# Shaping an antibody against a FimD/PapC C-terminal domain

The target is a FimD/PapC C-terminal domain-containing protein from an unclassified Pseudomonas, and the sequence used may be just one domain of it.

Target sequence: MPRRGAVVKASFAASRSEKALLNVRLKDGKQPPFGTPITNEKGASAGVVGQAGQVLLSVGEGKVYQMKWGEKAEQSCRIELDVSKALLVDGYRVADAVCK

The site consists mainly of strands and loops, running from target Glu80 to Val98 and taking in neighbours such as Leu21, Asn23 and Gln54. The binder is an antibody Fv with a heavy and a light chain, each numbered sequentially rather than by an antibody scheme.

Starting design: VH: QVQLVQSGAEVKKPGSSVKVSCKASGGNSNVPFVGWVRQAPGQGLEWVGSVFSFLQSANYARKFQGRVTITADKSSNIAYMELTSLRFEDTAVYYCARIRNYALISGGPGGGYFLDVWGQGTTVTVSS VL: QSALTQPPSASGSPGQSVTISCTGTYNDIGKYDGVSWYQQHAGKVPKLMIFEVSKRPSGVPDRFSGSKSGNTASLTVSGLQAEDEADYYCSSAVGDEYTMVFGGGTKLTVL

Structure prediction before any mutation:
């Protein structure tokens, strides 16, 4: 079988640091702002919003991730995700996500 | 709201190839995950394959392995399905559809994926 | 063969309930909650009616319901109306393989 994608799939075996590739939308259906930082439940960096709402997420043990791009309540939201239920595509967990 | 608009009908000879396009438009029209389904006259729905444009990763139903290529152009929001070595049995309406997949934070088995927005279909007729 | 089995036809009178079955394997249906149901009126494109076994998209009436037991998924149409006359297809998306399979379709007739 030829190698899949640009990601080095074999290096993820038995690793606790899974990667998820999300197509993220806000509650109103709009894309989150490009460059928005994403943090895990411990407040550590887990990723950043890329083009078109694409997020490469570093998945730890928690299932809740915070996005914040301003100080107003509507400039923050949460993603709740169980990556074990996401499709596995070329070594990534792939899902649609709504940040609420 | 997202719409999928497909290229027009094609009449092809056996042994030739066809390439059908599927453009997402309207709303927030980025559609990274596109599936292809065909329906022969009087028959049911049949899975052809899919492409995930974020990774340029395609997957094909076993029946079509070696004859189908599914691609996506991320910048134009267009997906393509090309089927080669056409046979009379490939006469069908070919649909593109948006694939959705949610990974819910809840108990029980994970959800699969489903097709929530469909293109209008492209009739491909293979005749001599 | 990974095709899902549906009855070729079903029928009911207006106001009644009809249940359409979709039988597959453990890997197709029993193991995962990846069953969807599609409605197709003659000459029209398919429309998603149920996803993830039992969930309805916005705009689908609650008289359409889905369930599964073991390796059999079911679509129930209650309060049957003339407009429900259509072909109905189940599908299953296998978890980690992202391959979809369809049932053969059920023609629902409203008497």
């Amino acid at each position: 079988m030829p190698r899949r994608g640009a990601v080095v799939k074999a290096s993820f075996a038995a690793s606790r640091s899974e990667k998820a590739l999300l197509n993220v939308r806000l509650k109103d259906g709009k894309q989150p702002p490009f460059g928005t930082p994403i943090t895990n439940e411990k407040g550590a960096s887990a990723g950043v919003v890329g083009q078109a709402g694409q997020v490469l997420l570093s998945v730890g043990e928690g299932k809740v991730y915070q996005m914040k791009w301003g100080e107003k309540a509507e400039q923050s939201c949460r993603i709740e995700l169980d990556v074990s239920k996401a499709l596995l595509v070329d070594g990534y967990r792939v899902a649609d996500a709504v940040c609420k | 709201q997202v719409q999928l608009v497909q290229s027009g009908a094609e009449v092809k000879k056996p042994g030739s190839s066809v390439k059908v396009s599927c453009k997402a438009s309207g709303g927030n029209s980025n559609v990274p995950f596109v599936g292809w389904v065909r329906q022969a006259p009087g028959q049911g729905l049949e899975w052809v394959g899919s492409v995930f444009s974020f990774l340029q990763s395609a997957n094909y139903a076993r029946k079509f392995q070696g004859r189908v290529t599914i691609t996506a152009d991320k910048s134009s929001n267009i997906a393509y399905m090309e089927l080669t070595s056409l046979r009379f049995e490939d006469t069908a309406v070919y649909y593109c559809a948006r694939i959705r997949n949610y990974a819910l934070i809840s108990g029980g088995p994970g959800g699969g994926y489903f097709l929530d927005v469909w293109g209008q279909g492209t009739t491909v007729t293979v005749s001599s | 063969q990974s095709a899902l089995t549906q009855p070729p036809s079903a029928s009911g009178s207006p106001g009644q309930s009809v249940t359409i079955s979709c039988t597959g394997t453990y890997n197709d249906i029993g193991k995962y909650d990846g069953v969807s149901w599609y409605q197709q009126h003659a000459g029209k494109v398919p429309k998603l009616m149920i996803f993830e076994v039992s969930k309805r998209p916005s705009g689908v009436p609650d008289r359409f319901s889905g369930s599964k037991s073991g390796n059999t998924a079911s679509l129930t149409v209650s309060g049957l109306q003339a407009e429900d006359e259509a072909d109905y297809y189940c599908s299953s998306a296998v978890g980690d393989e992202y391959t979809m399979v369809f049932g053969g379709g059920t023609k629902l007739t409203v008497l």

All structures here are predicted, and every change in binding comes from a model scoring them, not from measurement. Each step makes paired edits to the reference, the best design so far.

## The heavy loops and the target's strands

Step 1. What happens with heavy A103F and G110Q?

Result: The pair is predicted to impair binding severely. In the reference, heavy Ala103 in CDR-H3 forms a backbone hydrogen bond with target Asp82 and nestles against Lys85 and Ala86, while heavy Gly110 only grazes Lys85. The variant cannot be placed reliably, so its contacts are unknown. A phenyl ring may be too large for the alanine's space.

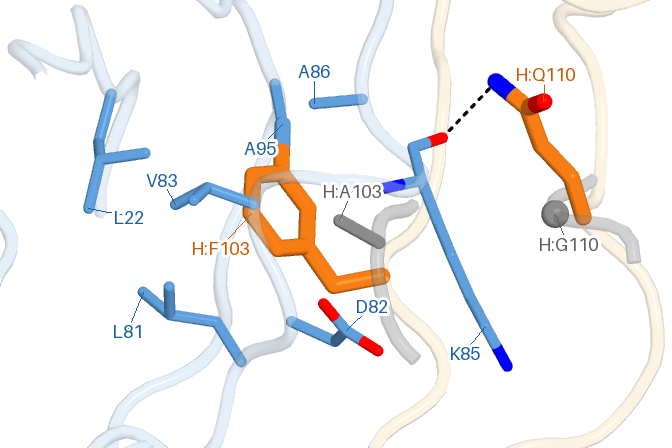
Heavy A103F and G110Q are shown with target Asp82, Lys85 and Ala86, with old side chains gray, new ones orange and target residues blue. Dashes in these pictures mark polar contacts in a single prediction; the description keeps to bonds found in a majority of the models.

Step 2. How do heavy F52T and L104I fare?

Result: They are inferior by the score. Heavy Phe52 in CDR-H2 covers target Leu21 and Val94, whereas threonine reaches only Val89, probably burying less hydrophobic surface. Heavy 104 stays marginal with either side chain, and heavy Gly107 loses its backbone hydrogen bond to target Lys85.

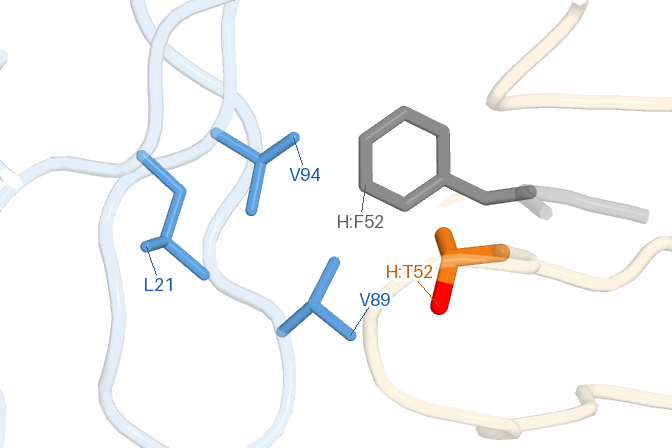
Heavy F52T is shown with target Leu21, Val89 and Val94.

Step 3. What follows from heavy L55F and G110T?

Result: A predicted loss. Heavy Leu55 fits against target Leu21, Val89 and Tyr92; the flatter phenylalanine misses Val89, suggesting that shape matters alongside hydrophobicity. Heavy Thr110, like the glycine, hardly meets target Lys85. Elsewhere, heavy Pro32 leaves target Asn23 and heavy Arg100 settles against target Asp96.

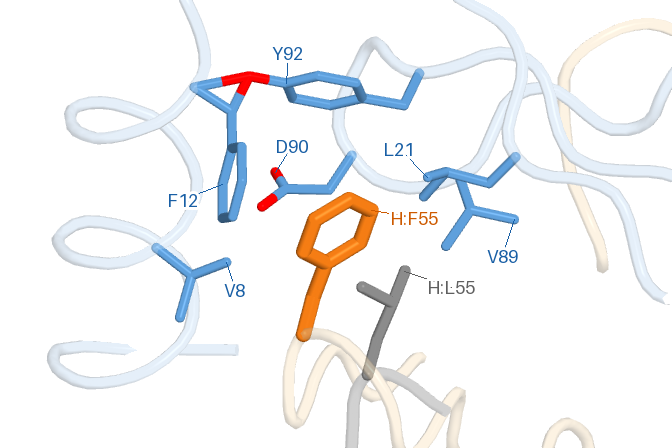
Heavy L55F is shown with target Leu21, Val89 and Tyr92.

Step 4. What do heavy P32R and A103V do?

Result: They are predicted to impair binding. Heavy Arg32 keeps proline's contact with target Asn23 and adds a hydrogen bond to the Ala95 backbone. Heavy Val103 touches more residues than alanine, adding target Leu81 and Ala95, but loses the backbone bond to Asp82. The bonds from heavy Ser106 and Gly107 to target Lys85 also vanish, so the extra bulk may displace the loop.

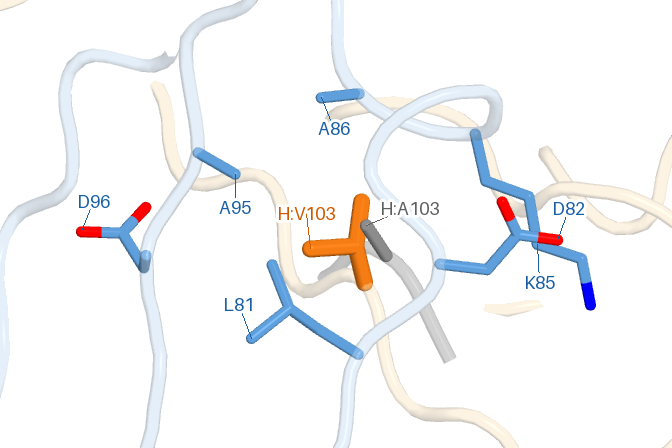
Heavy A103V is shown with target Leu81, Asp82, Lys85 and Ala95.

Step 5. How do heavy N28T and F33I, both in CDR-H1, compare?

Result: The score rates them inferior. Heavy Asn28 hydrogen-bonds to the backbone of target Gly29, while the shorter threonine merely brushes Gln31. Heavy Phe33 rests on target Leu87, which isoleucine scarcely reaches. Both replacements branch close to the backbone and may lack the necessary reach.

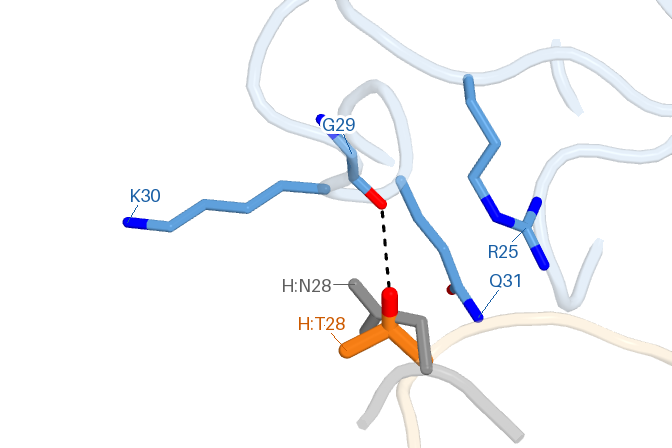
Heavy N28T is shown with target Gly29 and Gln31.

Step 6. What comes of heavy F52Y and G108P?

Result: A predicted gain, and this design becomes the reference. Heavy Tyr52 keeps the ring on target Val94 but gives up Leu21. Heavy Pro108 loses glycine's backbone hydrogen bond to target Lys85, as does neighbouring heavy Ser106. These contacts do not explain the gain, though proline might help by stiffening a glycine-rich loop.

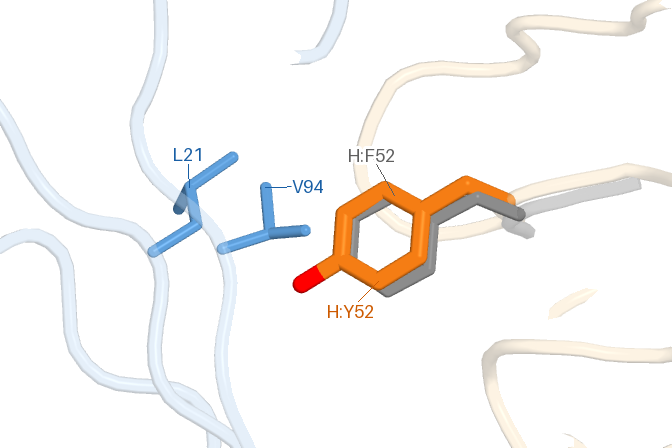
Heavy F52Y is shown with target Leu21 and Val94.

## Around target Asp96, Asp90 and Val89

Step 7. What is the effect of heavy Y102D and L104Y?

Result: Binding is predicted to suffer. Heavy Tyr102 lies against target Asp96, and aspartate replaces that contact with a nearby like charge. Heavy Tyr104 engages more than leucine did, contacting target Ala97 and Val98 and hydrogen-bonding to the latter's backbone. Repulsion and the missing ring at 102 plausibly outweigh these additions.

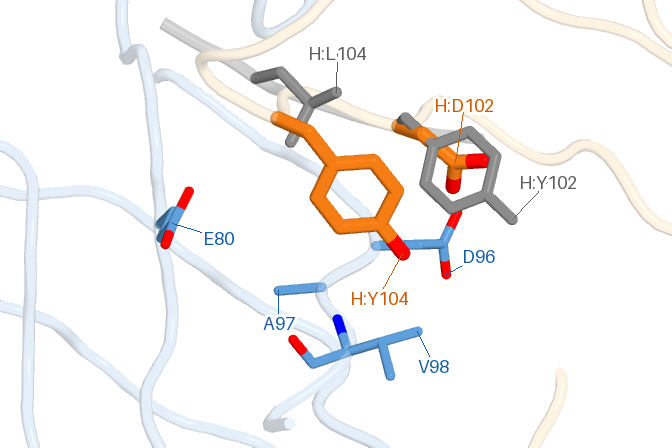
Heavy L104Y and Y102D are shown with target Asp96, Ala97 and Val98.

Step 8. Where do heavy F54H and S57D lead?

Result: To a predicted loss. Heavy Phe54 contacts target Asn23 and Gln54; histidine keeps only Gln54, adding a hydrogen bond to it. Heavy Ser57 hydrogen-bonds to target Asp90, whereas aspartate sits against Val89 and Asp90 without that bond. Exchanging a hydroxyl donor for a repelling charge is a likely cost.

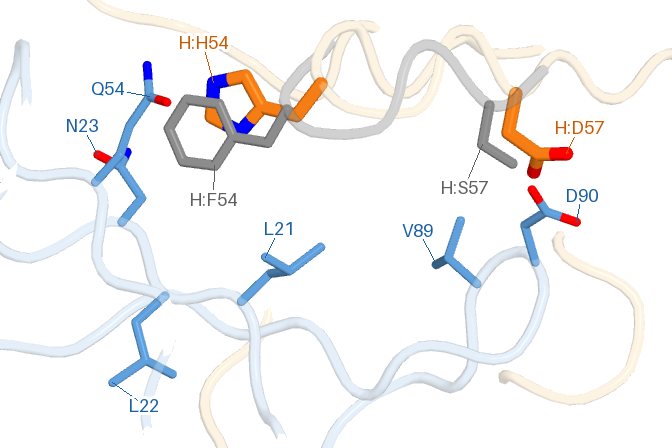
Heavy F54H and S57D are shown with target Asn23, Gln54 and Asp90.

Step 9. What about heavy Y52W and S106W?

Result: This design is far inferior by the score. Heavy Trp52 adds target Val89 to tyrosine's Val94 contact, while heavy Trp106 finds no lasting partner where serine skimmed target Lys85. Heavy Asn30 loses a backbone hydrogen bond to target Arg25, and heavy Phe54 leaves Asn23. The bulky rings may shift the loops, though either edit could be responsible.

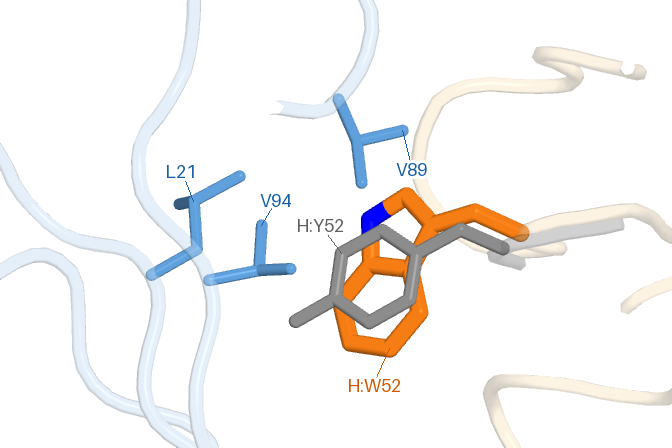
Heavy Y52W is shown with target Leu21, Val89 and Val94.

Step 10. How do heavy Y102N and light Y98W perform?

Result: The model predicts impaired binding. Heavy Asn102 only skims target Asp96 and Lys85, so even a neutral replacement loses tyrosine's packing. In CDR-L3, light Tyr98 spans target Leu87 and Val89, but tryptophan retains only Val89. Heavy Ala103 also slips away from target Lys85.

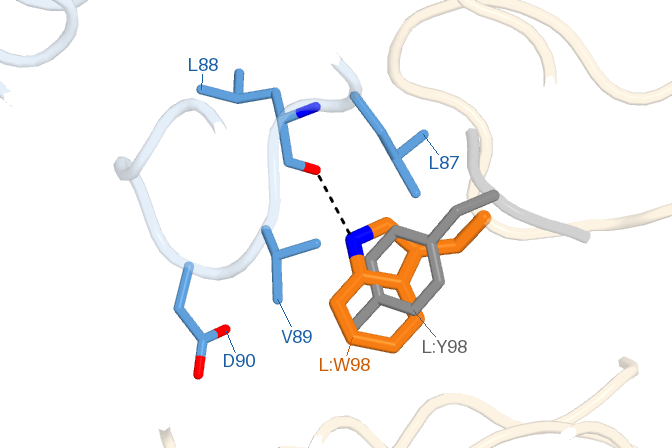
Light Y98W is shown with target Leu87 and Val89.

Step 11. What happens with heavy R100L and light Y98R?

Result: They are predicted to improve binding and join the reference. Heavy Leu100 replaces arginine's salt bridge to target Asp96 with simple packing. Light Arg98 trades tyrosine's contacts for glancing ones with target Leu88, Val89 and Asp90. Heavy Phe54 gains target Leu21, while heavy Asn30 loses its bond to Arg25. The contacts leave the gain largely unexplained, although salt bridges can cost as much in shed water as they return.

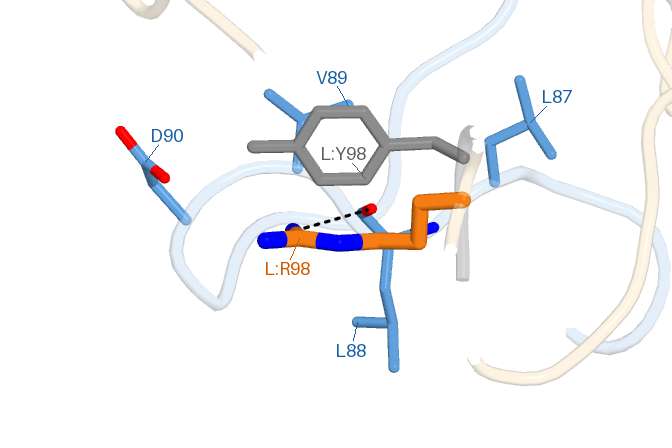
Light Y98R is shown with target Leu87, Leu88, Val89 and Asp90.

## The hydrophobic patch and its rim

Step 12. What do heavy F54L and P109L do?

Result: Predicted binding is essentially unchanged, so the reference stays. Heavy Leu54 keeps target Gln54 but drops phenylalanine's contacts with Leu21 and Asn23. Heavy 109 remains at the fringe of target Lys85. Heavy Asn28 gains packing and a hydrogen bond with target Gln31, which may compensate.

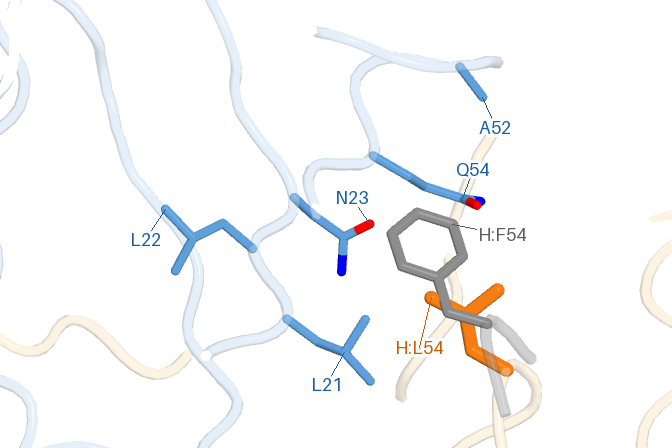
Heavy F54L is shown with target Leu21, Asn23 and Gln54.

Step 13. How do heavy F33M and Y113F fare?

Result: They are superior by the score, giving a new reference. Both positions rest on target Leu87 before and after, so any explanation lies in finer fit. Methionine is longer and more flexible than the isoleucine tried at 33 and may mould to the leucine. Phenylalanine at 113 removes a hydroxyl beside a nonpolar partner.

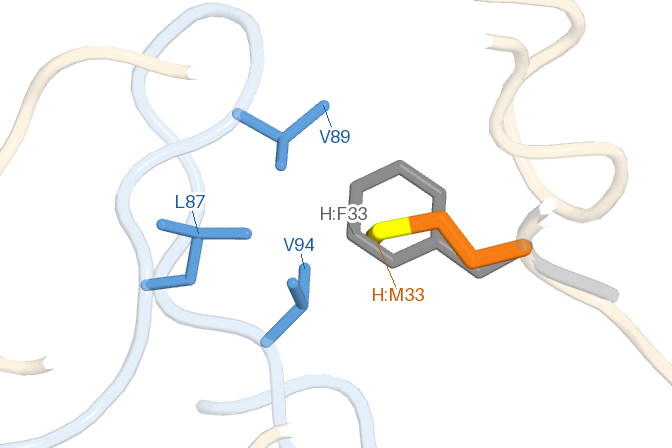
Heavy F33M is shown with target Leu87, Val89 and Val94.

Step 14. What follows from heavy Y52G and G107L?

Result: A large predicted loss. Heavy Tyr52 covers target Val89 and Val94 in this reference, and glycine makes no consistent contact. Heavy Leu107 gives up glycine's backbone hydrogen bond to target Lys85. Uncovered hydrophobic surface and an altered loop shape could both contribute.

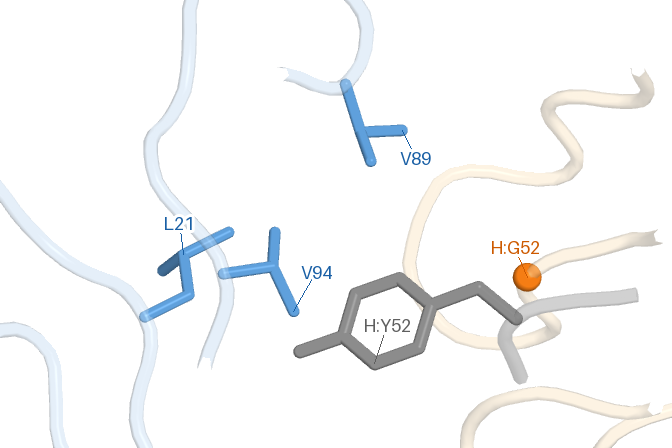
Heavy Y52G is shown with target Leu21, Val89 and Val94.

Step 15. What comes of heavy S57G and P108G?

Result: Binding is predicted to be greatly impaired. Heavy Gly57 has no hydroxyl to bond with target Asp90. Heavy Gly108 restores the starting design's backbone bond to target Lys85, which proline lacks, but that does not rescue the pair. Added flexibility in both loops may compound the loss of serine's bond.

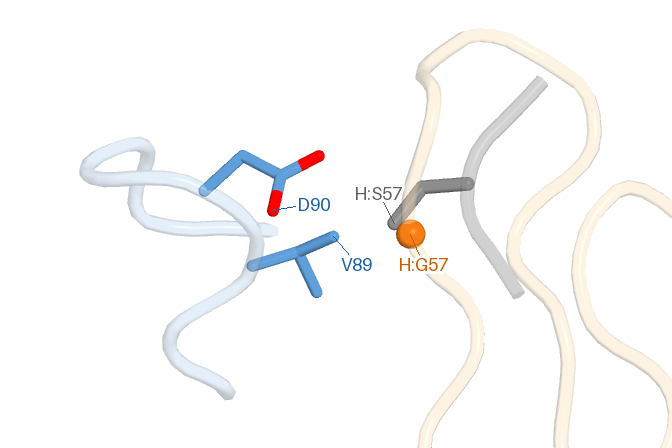
Heavy S57G is shown with target Val89 and Asp90.

Step 16. How do heavy Y102L and G110S compare?

Result: They are inferior by the score. Heavy Leu102 still contacts target Asp96, and heavy Ser110 loses only glycine's faint touch on target Ser84. Heavy Asn101 even gains target Ala86. The contacts explain little, though leucine may be a poor substitute for tyrosine's broad ring.

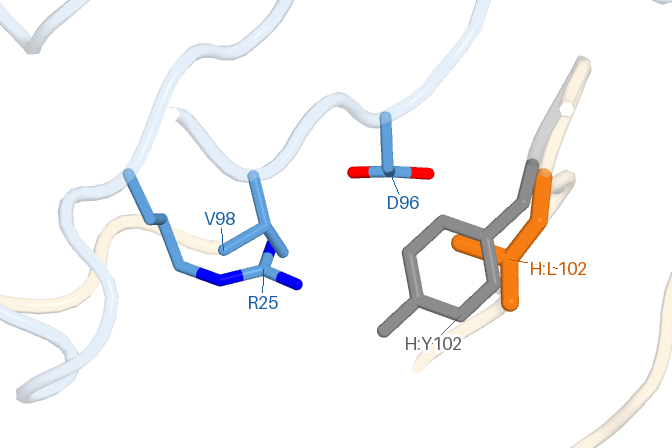
Heavy Y102L is shown with target Arg25, Asp96 and Val98.

## What this target wants

The best design is the reference from step 13, carrying heavy F33M, F52Y, R100L, G108P and Y113F and light Y98R. It is far superior to the start by the score, and its interface is predicted with confidence.

Final design: VH: QVQLVQSGAEVKKPGSSVKVSCKASGGNSNVPMVGWVRQAPGQGLEWVGSVYSFLQSANYARKFQGRVTITADKSSNIAYMELTSLRFEDTAVYYCARILNYALISGPPGGGFFLDVWGQGTTVTVSS VL: QSALTQPPSASGSPGQSVTISCTGTYNDIGKYDGVSWYQQHAGKVPKLMIFEVSKRPSGVPDRFSGSKSGNTASLTVSGLQAEDEADYYCSSAVGDERTMVFGGGTKLTVL

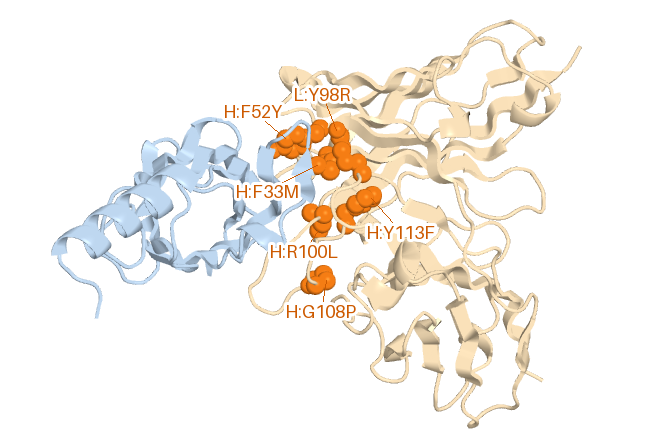
The final complex shows the target in pale blue and the binder in pale orange, with side chains that differ from the start as orange spheres.

Because edits come in pairs, each preference is an inference. The predictions favor well-fitted cover for the target's hydrophobic residues: methionine at heavy 33 and phenylalanine at heavy 113 on Leu87, tyrosine at heavy 52 on Val89 and Val94, and leucine at heavy 55 on Leu21 and Tyr92. Light Arg98 also rests on target Val89 in the final model, while heavy 54 appears to accept phenylalanine or leucine.

In CDR-H3, they favor leucine at 100 and tyrosine at 102 against target Asp96, a small alanine at 103 with its backbone bonded to target Asp82, glycine at 107 bonded to target Lys85, and proline at 108. In CDR-H2, they favor serine at heavy 57, donating a hydrogen bond to target Asp90. Heavy Asn101, hydrogen-bonded to target Leu87 and Asp96, and light Asp96, salt-bridged to target Arg93, also carry the interface but are untested.

The predictions disfavor acidic side chains facing target Asp90 or Asp96, extra bulk at heavy 103, and a small residue at heavy 52. Every design replacing heavy Gly110 also scores lower. Extra contacts alone do not ensure a predicted gain, and side-chain fit and loop shape appear to matter more.